The target is an N-terminal E2 ubiquitin-conjugating enzyme from Metazoa.

Target sequence: MFQPWQKRLMKEIKLLVTEPPKGVQLLEPPMTSDLRSLNITLFGAPNTLYDGEHFELQFQFNEHYPFHCPQVTFIGDNIPIHPHVYSNGHICLSTLSDDWTPALSISAICLSILSMLSSCKKKERPRDNAIYVKTCNKNPNKTHWWFHDDKI

Starting minibinder sequence: SRFERAYERLVRAAEERDPGRERRERRELARAARAEAREVRASGFPEREKRFLLHILEQFPTAPIGDVILGYYLFRLDASN

Predicted structure:
């Protein structure tokens, strides 16, 4: 029997397949009964710096969804170059942290990320990219704490 | 349908803890899933939906029963919409 958070995810997956937002495609279903991971393809919007490009986005859920935001990262060989996207795929976006609410959805997150990409005026990594990526490699268990440092 | 009946029989065999019957019904579900796959390929669905549905159907011969139940639910949601 599926838990309530899993039933919500199944409904969101149905909507993603049948009524996908523009630029968002769920191409492969999650085939594990725990529903803890979902991969989605994002397509750069026309007339943006990312026109004609596509990116893989990975969602990781647990039993606290939707009250807690899922972990969302770019994965694979083609991580977008953007001032809020680190070279390891981590994303600096307020919707994924302070602005998360249970009323949001997988689709809302995808659209927020596409909006972030669409507003980009210059393809560049965050200024602290080298230090951030190096620090994460030394202590991967502290990655969450660096994202939520006392000053954010 | 043949696919739906094969699924229901497999789930019942698993609930009854009958591994011999479960193995038989798994084979029947696999055959029915291949028939469904041919219909999906021949359908007018967009390629993204075909890829999604075919991926689900490919897992039925070997996936654990919990994953079969999830896959069937996801497959039926698309088919009934």
């Amino acid at each position: 029997m599926f838990q309530p958070w899993q039933k919500r995810l199944m409904k969101e997956i149905k909507l993603l397949v049948t009524e996908p937002p523009k630029g968002v495609q769920l191409l492969e279903p999650p085939m594990t009964s725990d529903l803890r991971s979902l991969n989605i393809t994002l397509f750069g919007a026309p007339n943006t710096l990312y026109d004609g490009e596509h990116f893989e986005l990975q969602f990781q859920f647990n039993e606290h969804y939707p009250f807690h935001c899922p972990q969302v990262t770019f994965i694979g060989d083609n991580i977008p170059i953007h001032p809020h996207v680190y070279s390891n795929g981590h994303i600096c976006l307020s919707t994924l942290s302070d602005d998360w609410t249970p009323a949001l959805s997988i689709s809302a997150i995808c659209l927020s990320i596409l909006s972030m990409l669409s507003s980009c005026k210059k393809k560049e990594r965050p200024r602290d990219n080298a230090i951030y990526v190096k620090t994460c490699n030394k202590n991967p268990n502290k990655t969450h704490w660096w994202f939520h440092d006392d000053k954010i | 349908s043949r696919f739906e009946r094969a699924y229901e029989r497999l789930v019942r065999a698993a609930e009854e803890r009958d591994p011999g019957r479960e193995r038989r019904e798994r084979r029947e579900l696999a055959r029915a899933a291949r028939a469904e796959a041919r219909e999906v390929r021949a359908s007018g669905f967009p390629e993204r939906e075909k890829r999604f549905l075919l991926h689900i159907l490919e897992q039925f011969p070997t996936a654990p029963i919990g994953d079969v139940i999830l896959g069937y639910y996801l497959f039926r949601l698309d088919a009934s919409n």

All structures and binding effects here are computed, and it would take experiments to confirm them.

Our first trial is L70W+Y73V, in the binder's fourth helix, and it ranks worse than the start. L70 normally sits against target F2, M10 and L35, with Y73 also on M10. The variant has no reliable placement. Tryptophan may crowd this hydrophobic patch, or valine may fall short of it, but we cannot separate the two.

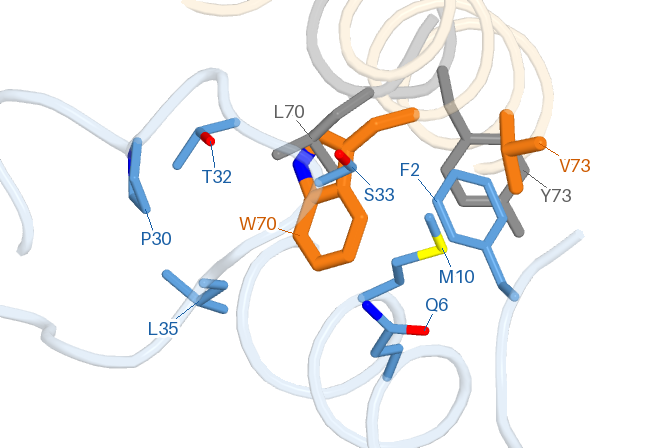
L70W+Y73V near target F2, M10 and L35, with old side chains in gray, new ones in orange and target residues in blue. These views use one predicted model apiece and draw its polar contacts as dashes; the text goes by what most predictions agree on, which may be fewer bonds.

Next comes E49V+H55R, in the third helix, and predicted affinity rises sharply. Where glutamate only grazed target V17, valine rests against it. Arginine keeps histidine's contacts with target E28 and P29 and adds a salt bridge to E28, as its long, positively charged side chain allows. Either substitution could contribute, and both go into the new running best.

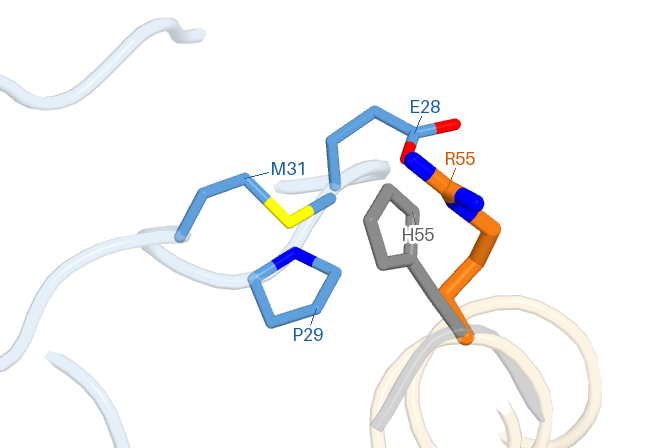
H55R beside target E28, P29 and M31.

With R48L, also in the third helix, the design ranks far worse. R48 lies against target P20 and donates a hydrogen bond to the backbone of target V17. A leucine side chain cannot make that bond, which may be why the variant finds no dependable binding position.

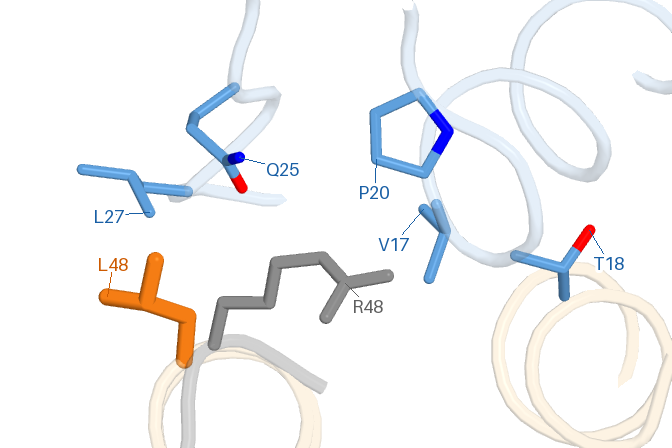
R48L, laid onto the earlier design's pose, near target V17, T18 and P20.

The fourth trial, D78V, gives a better predicted binder. The aspartate, near the end of the fourth helix, had no consistent partner, while valine lies against target K14, presumably along the hydrocarbon part of the lysine. Binder L77 also gains contact with target M10 and K14, and its backbone hydrogen-bonds to K14. Some contacts elsewhere disappear, but V78 is carried forward.

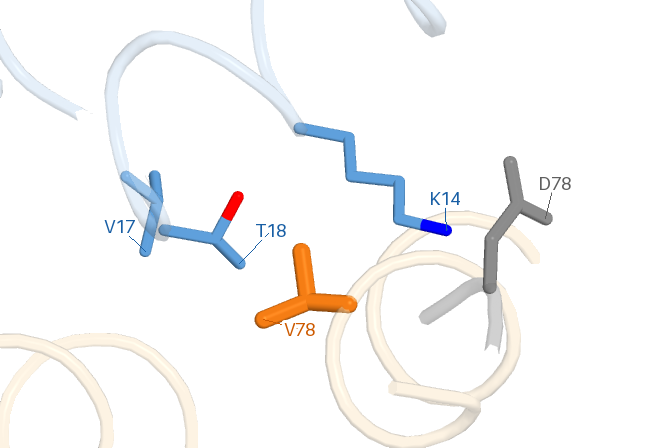
D78V near target K14, V17 and T18, with the old binder laid onto the new pose.

Now take I56W+D67V, where the modelled interface deteriorates badly. In the running best, I56 touches target P29 and D67 hydrogen-bonds to the backbone of target S33. The variant cannot be placed with any certainty. Added bulk against this target loop and the loss of a polar side chain are both plausible causes.

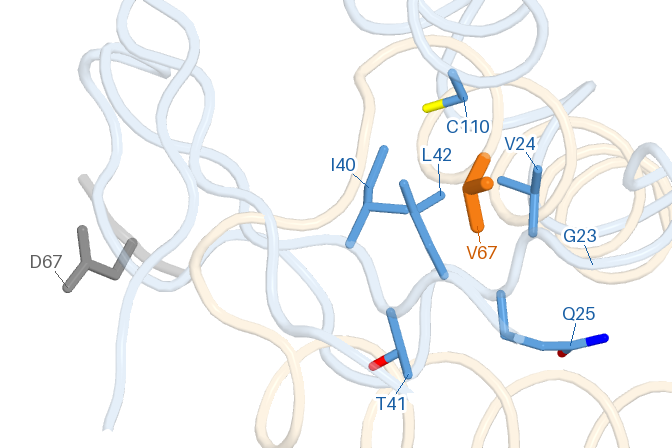
D67V, laid onto the earlier design's pose, with target V24, I40 and L42 among the residues drawn.

F52I+L74V is predicted to bind much more weakly. Isoleucine at 52 still meets target V17, E28 and P29, but loses the ring's contact with target L26. On the fourth helix, valine at 74 keeps target M10 and loses P30. Both side chains shrink, so the likely cost is a less well filled hydrophobic center.

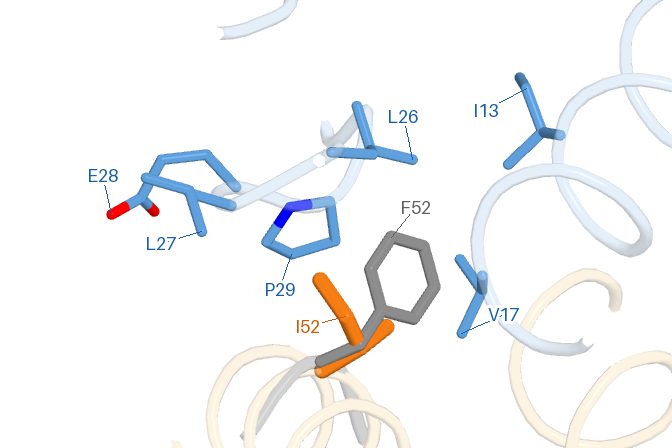
F52I among target V17, L26, E28 and P29.

In the seventh trial, V49M+R55Y, predicted affinity falls. Methionine extends from target V17 to T18, and tyrosine stays on target P29, but the salt bridge to target E28 is gone. Several binder residues newly touch target M31. I suspect the extra packing fails to repay the lost charge pair, though methionine may carry its own cost.

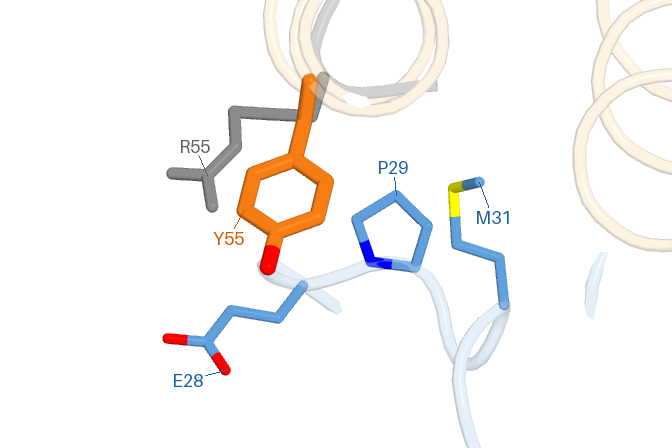
R55Y beside target E28, P29 and M31.

R48V, on its own, ranks worse. In the running best, arginine hydrogen-bonds to the backbones of target V17 and T18 and leans on P20. Valine only brushes target V17 and Q25, and neighboring binder V49 loses its hold on V17. As with leucine, a nonpolar side chain seems a poor replacement for a long hydrogen-bond donor.

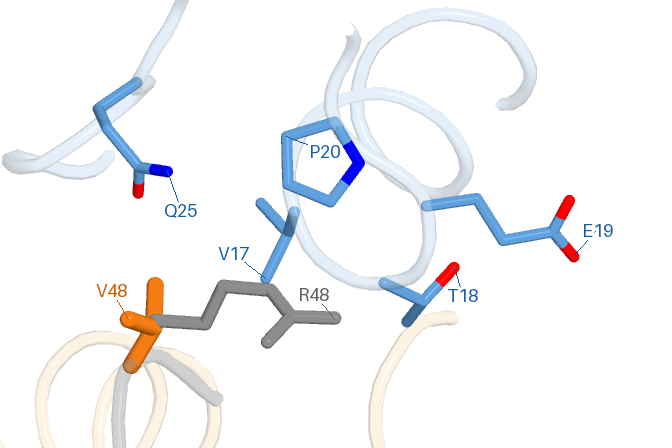
R48V near target V17, T18, P20 and Q25.

V49F+L77T makes a far poorer predicted binder. Phenylalanine covers target V17 and T18, while binder R48 loses its bond to the T18 backbone. Threonine still touches target M10 and K14, but the backbone at 77 no longer bonds to K14. The ring may disturb its neighbor, and threonine offers less hydrophobic surface; this trial cannot tell us which matters.

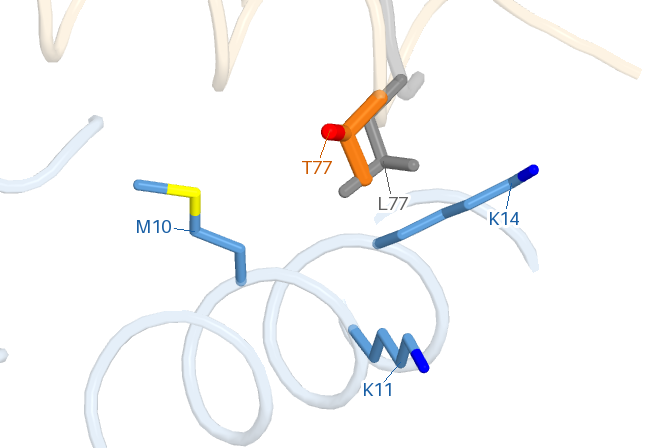
L77T against target M10, K11 and K14.

With V49L+L70F, the modelled interface deteriorates. Leucine at 49, although larger than valine, makes only glancing contact with target V17. Phenylalanine at 70 retains target F2, S33 and L35 and adds M10, P30 and T32. Notice that touching more of the target does not guarantee a better fit: the ring may be crowded, or the loss at 49 may dominate.

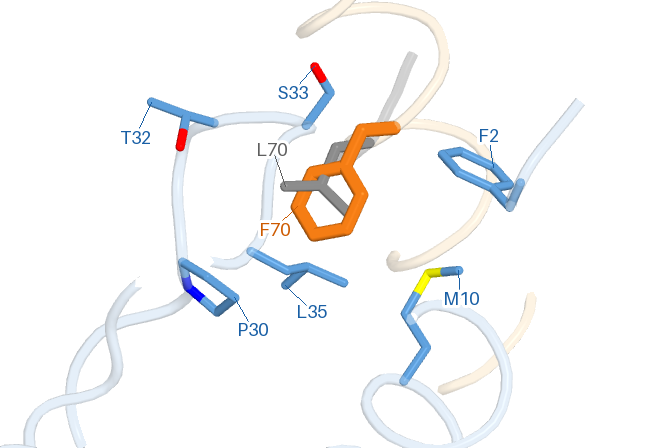
L70F among target F2, M10, P30, T32, S33 and L35.

The eleventh trial, V78L, is predicted to bind more weakly. Leucine keeps target K14 and reaches V17 as well, but farther back along the fourth helix, binder I69 leaves target F2. Perhaps the longer side chain nudges the helix out of position. The running best keeps valine.

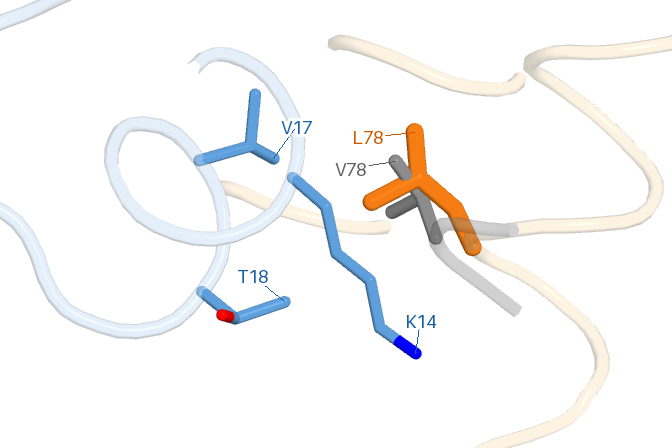
V78L near target K14, V17 and T18.

Then we have D67V alone, and predicted affinity falls steeply. Valine's side chain cannot replace the aspartate's hydrogen bond to the backbone of target S33, and no trustworthy bound arrangement emerges. This suggests that the position needs polarity. It also means D67V could account for the fifth trial's result, leaving the effect of I56W unknown.

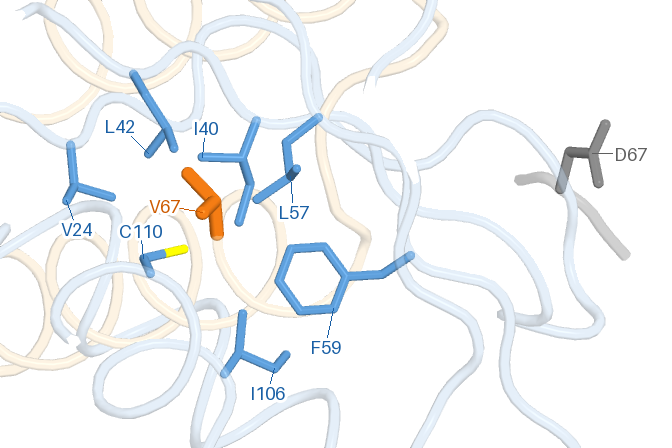
D67V, laid onto the earlier design's pose, with target V24, I40, L42 and F59 among the residues drawn.

L77F ranks worse than the running best. The ring preserves leucine's contacts with target M10 and K14, the backbone bond to K14 survives, and target K11 comes into reach. Yet binder I69 again loses target F2, as it did with V78L. Extra bulk toward this end of the fourth helix may compromise packing farther along it.

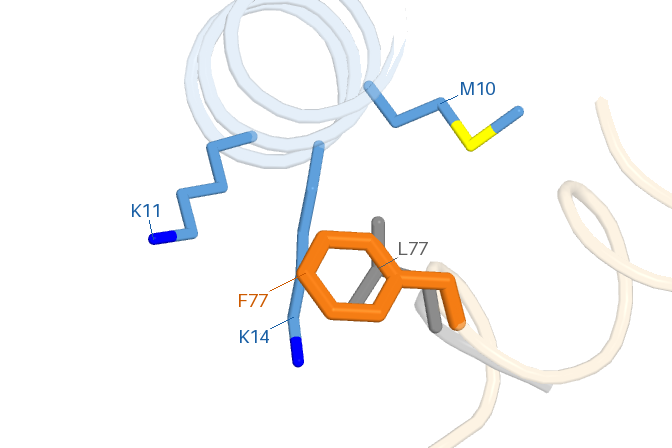
L77F against target M10, K11 and K14.

For F60M+D67S, the modelled interface improves. Serine hydrogen-bonds to the backbone of target M31, where aspartate used S33. F60 had no consistent target contact and methionine only skims target M31, but binder I56 now packs against that residue too. A small polar side chain at 67 appears to suit this loop, although we cannot divide the credit. Both substitutions join the running best.

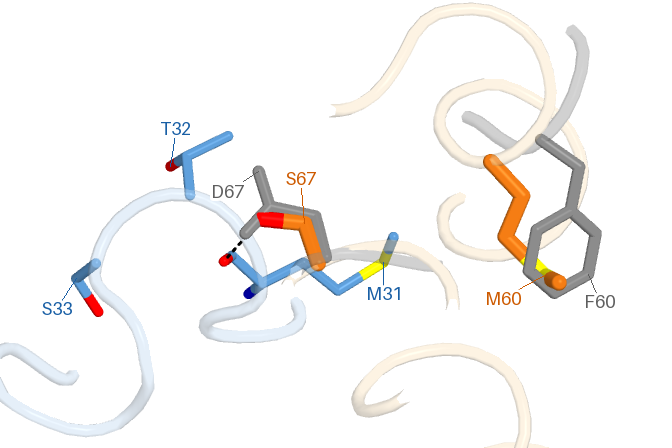
F60M+D67S beside target M31, T32 and S33.

L70M leaves predicted affinity essentially unchanged. Methionine keeps leucine's contacts with target F2, M10, D34 and L35, and adds T32. A flexible hydrophobic chain of similar size seems to fill this patch about equally well. With no clear gain, leucine stays.

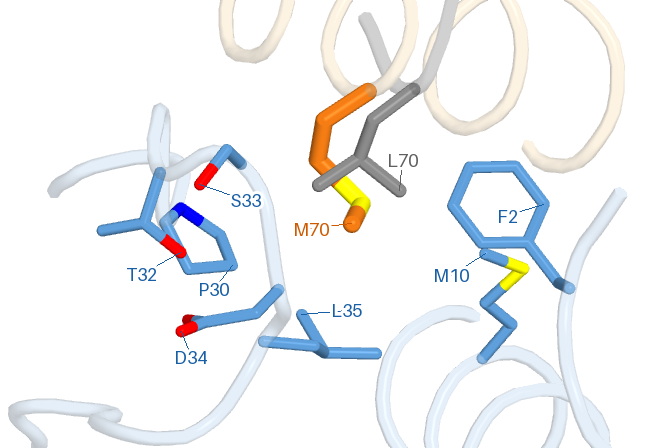
L70M among target F2, M10, T32, D34 and L35.

The sixteenth trial, R48E+L77F, yields a poorer predicted binder. Glutamate gives up arginine's bonds to the backbones of target V17 and T18, along with the P20 contact, and hardly reaches the target. That fits the chemistry, since a carboxylate cannot donate to backbone carbonyls. Phenylalanine again adds target K11 while binder I69 loses target F2. Since L77F ranked worse alone, we cannot blame just the glutamate.

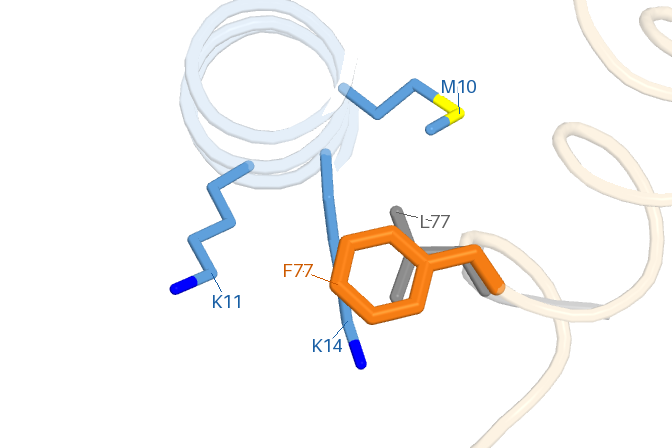
L77F, from the paired substitution, near target M10, K11 and K14.

With F52L, predicted affinity falls. Leucine holds on to target V17 and P29 and picks up E28, but it loses target L26, just as isoleucine did. This time the substitution stands alone, which strengthens the inference that the aromatic ring reaches a spot the smaller side chains miss.

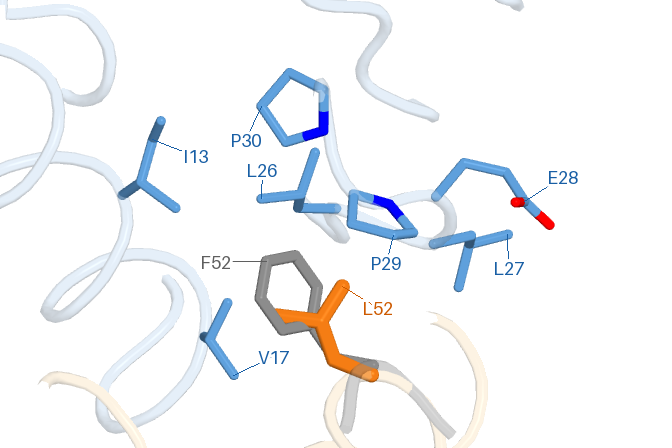
F52L among target V17, L26, E28 and P29.

V49E+Y73Q ranks about level with the running best and is not kept. Glutamate touches target T18 but loses V17, which binder V78 now contacts. Glutamine keeps tyrosine's contact with target F2 and adds M10. Unless opposing effects cancel, both positions tolerate polar side chains. That hints, without proving it, that H55R mattered more in the second trial.

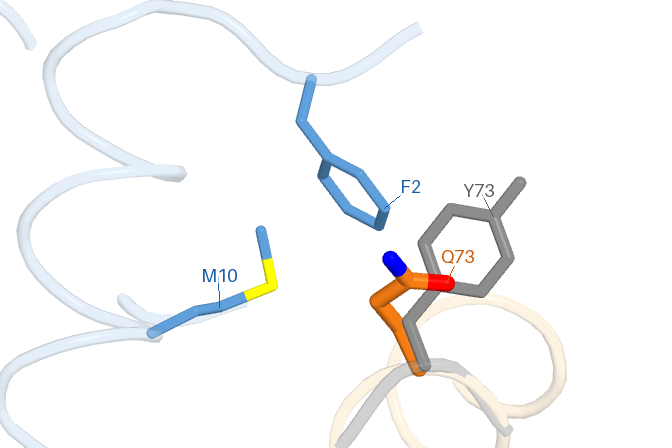
Y73Q beside target F2 and M10.

S67F+L74F is predicted to bind far more weakly. Serine had bonded to the backbone of target M31, and leucine had fitted against target M10 and P30. The variant has no convincing placement, so there are no new contacts to read. Losing polarity at 67 echoes D67V, and a ring at 74 may also be too large.

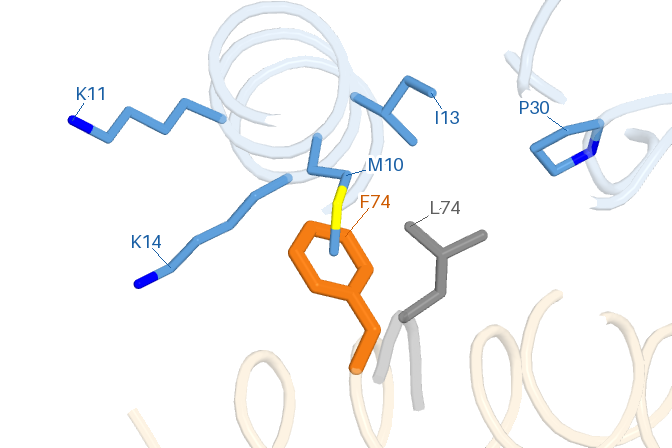
L74F, laid onto the earlier design's pose, near target M10, I13, K14 and P30.

The best design overall therefore carries E49V+H55R+F60M+D67S+D78V. It ranks far better than the start, and its interface is predicted with confidence.

Final sequence: SRFERAYERLVRAAEERDPGRERRERRELARAARAEAREVRASGFPERVKRFLLRILEQMPTAPIGSVILGYYLFRLVASN

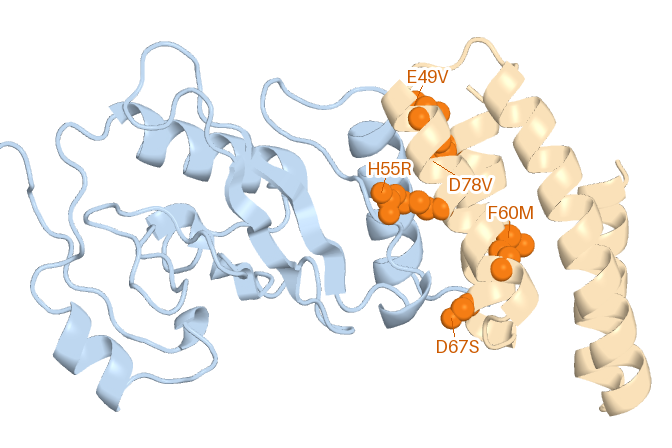
The whole final complex, with the target in pale blue, the binder in pale orange and side chains that differ from the start as orange spheres.

So what does this target want? The predictions favor a closely fitted hydrophobic center with polar anchors around it. Those anchors are arginine at binder position 48 for the backbones of target V17 and T18, arginine at 55 for target E28, and a small polar residue such as serine at 67 for the target backbone around M31. Binder Q59, never varied, also hydrogen-bonds to target E28.

In the center, they favor phenylalanine at 52, reaching target L26, and leucine or methionine at 70, against target F2, M10 and L35. Binder I56 and L74 cover the target's P29 to M31 stretch, while leucine at 77 and valine at 78 meet target K14. Positions 49 and 73 look more forgiving, though every variant with a larger hydrophobic residue than valine at 49 ranks worse, always alongside another substitution.

The predictions argue against replacing either arginine, putting a hydrophobic residue at 67, shrinking 52, or adding bulk at 77 and 78. Less certainly, they also disfavor aromatic rings at 70 and 74. On this surface, side chains of the fitting size and polarity are expected to do more than ones that simply touch more residues.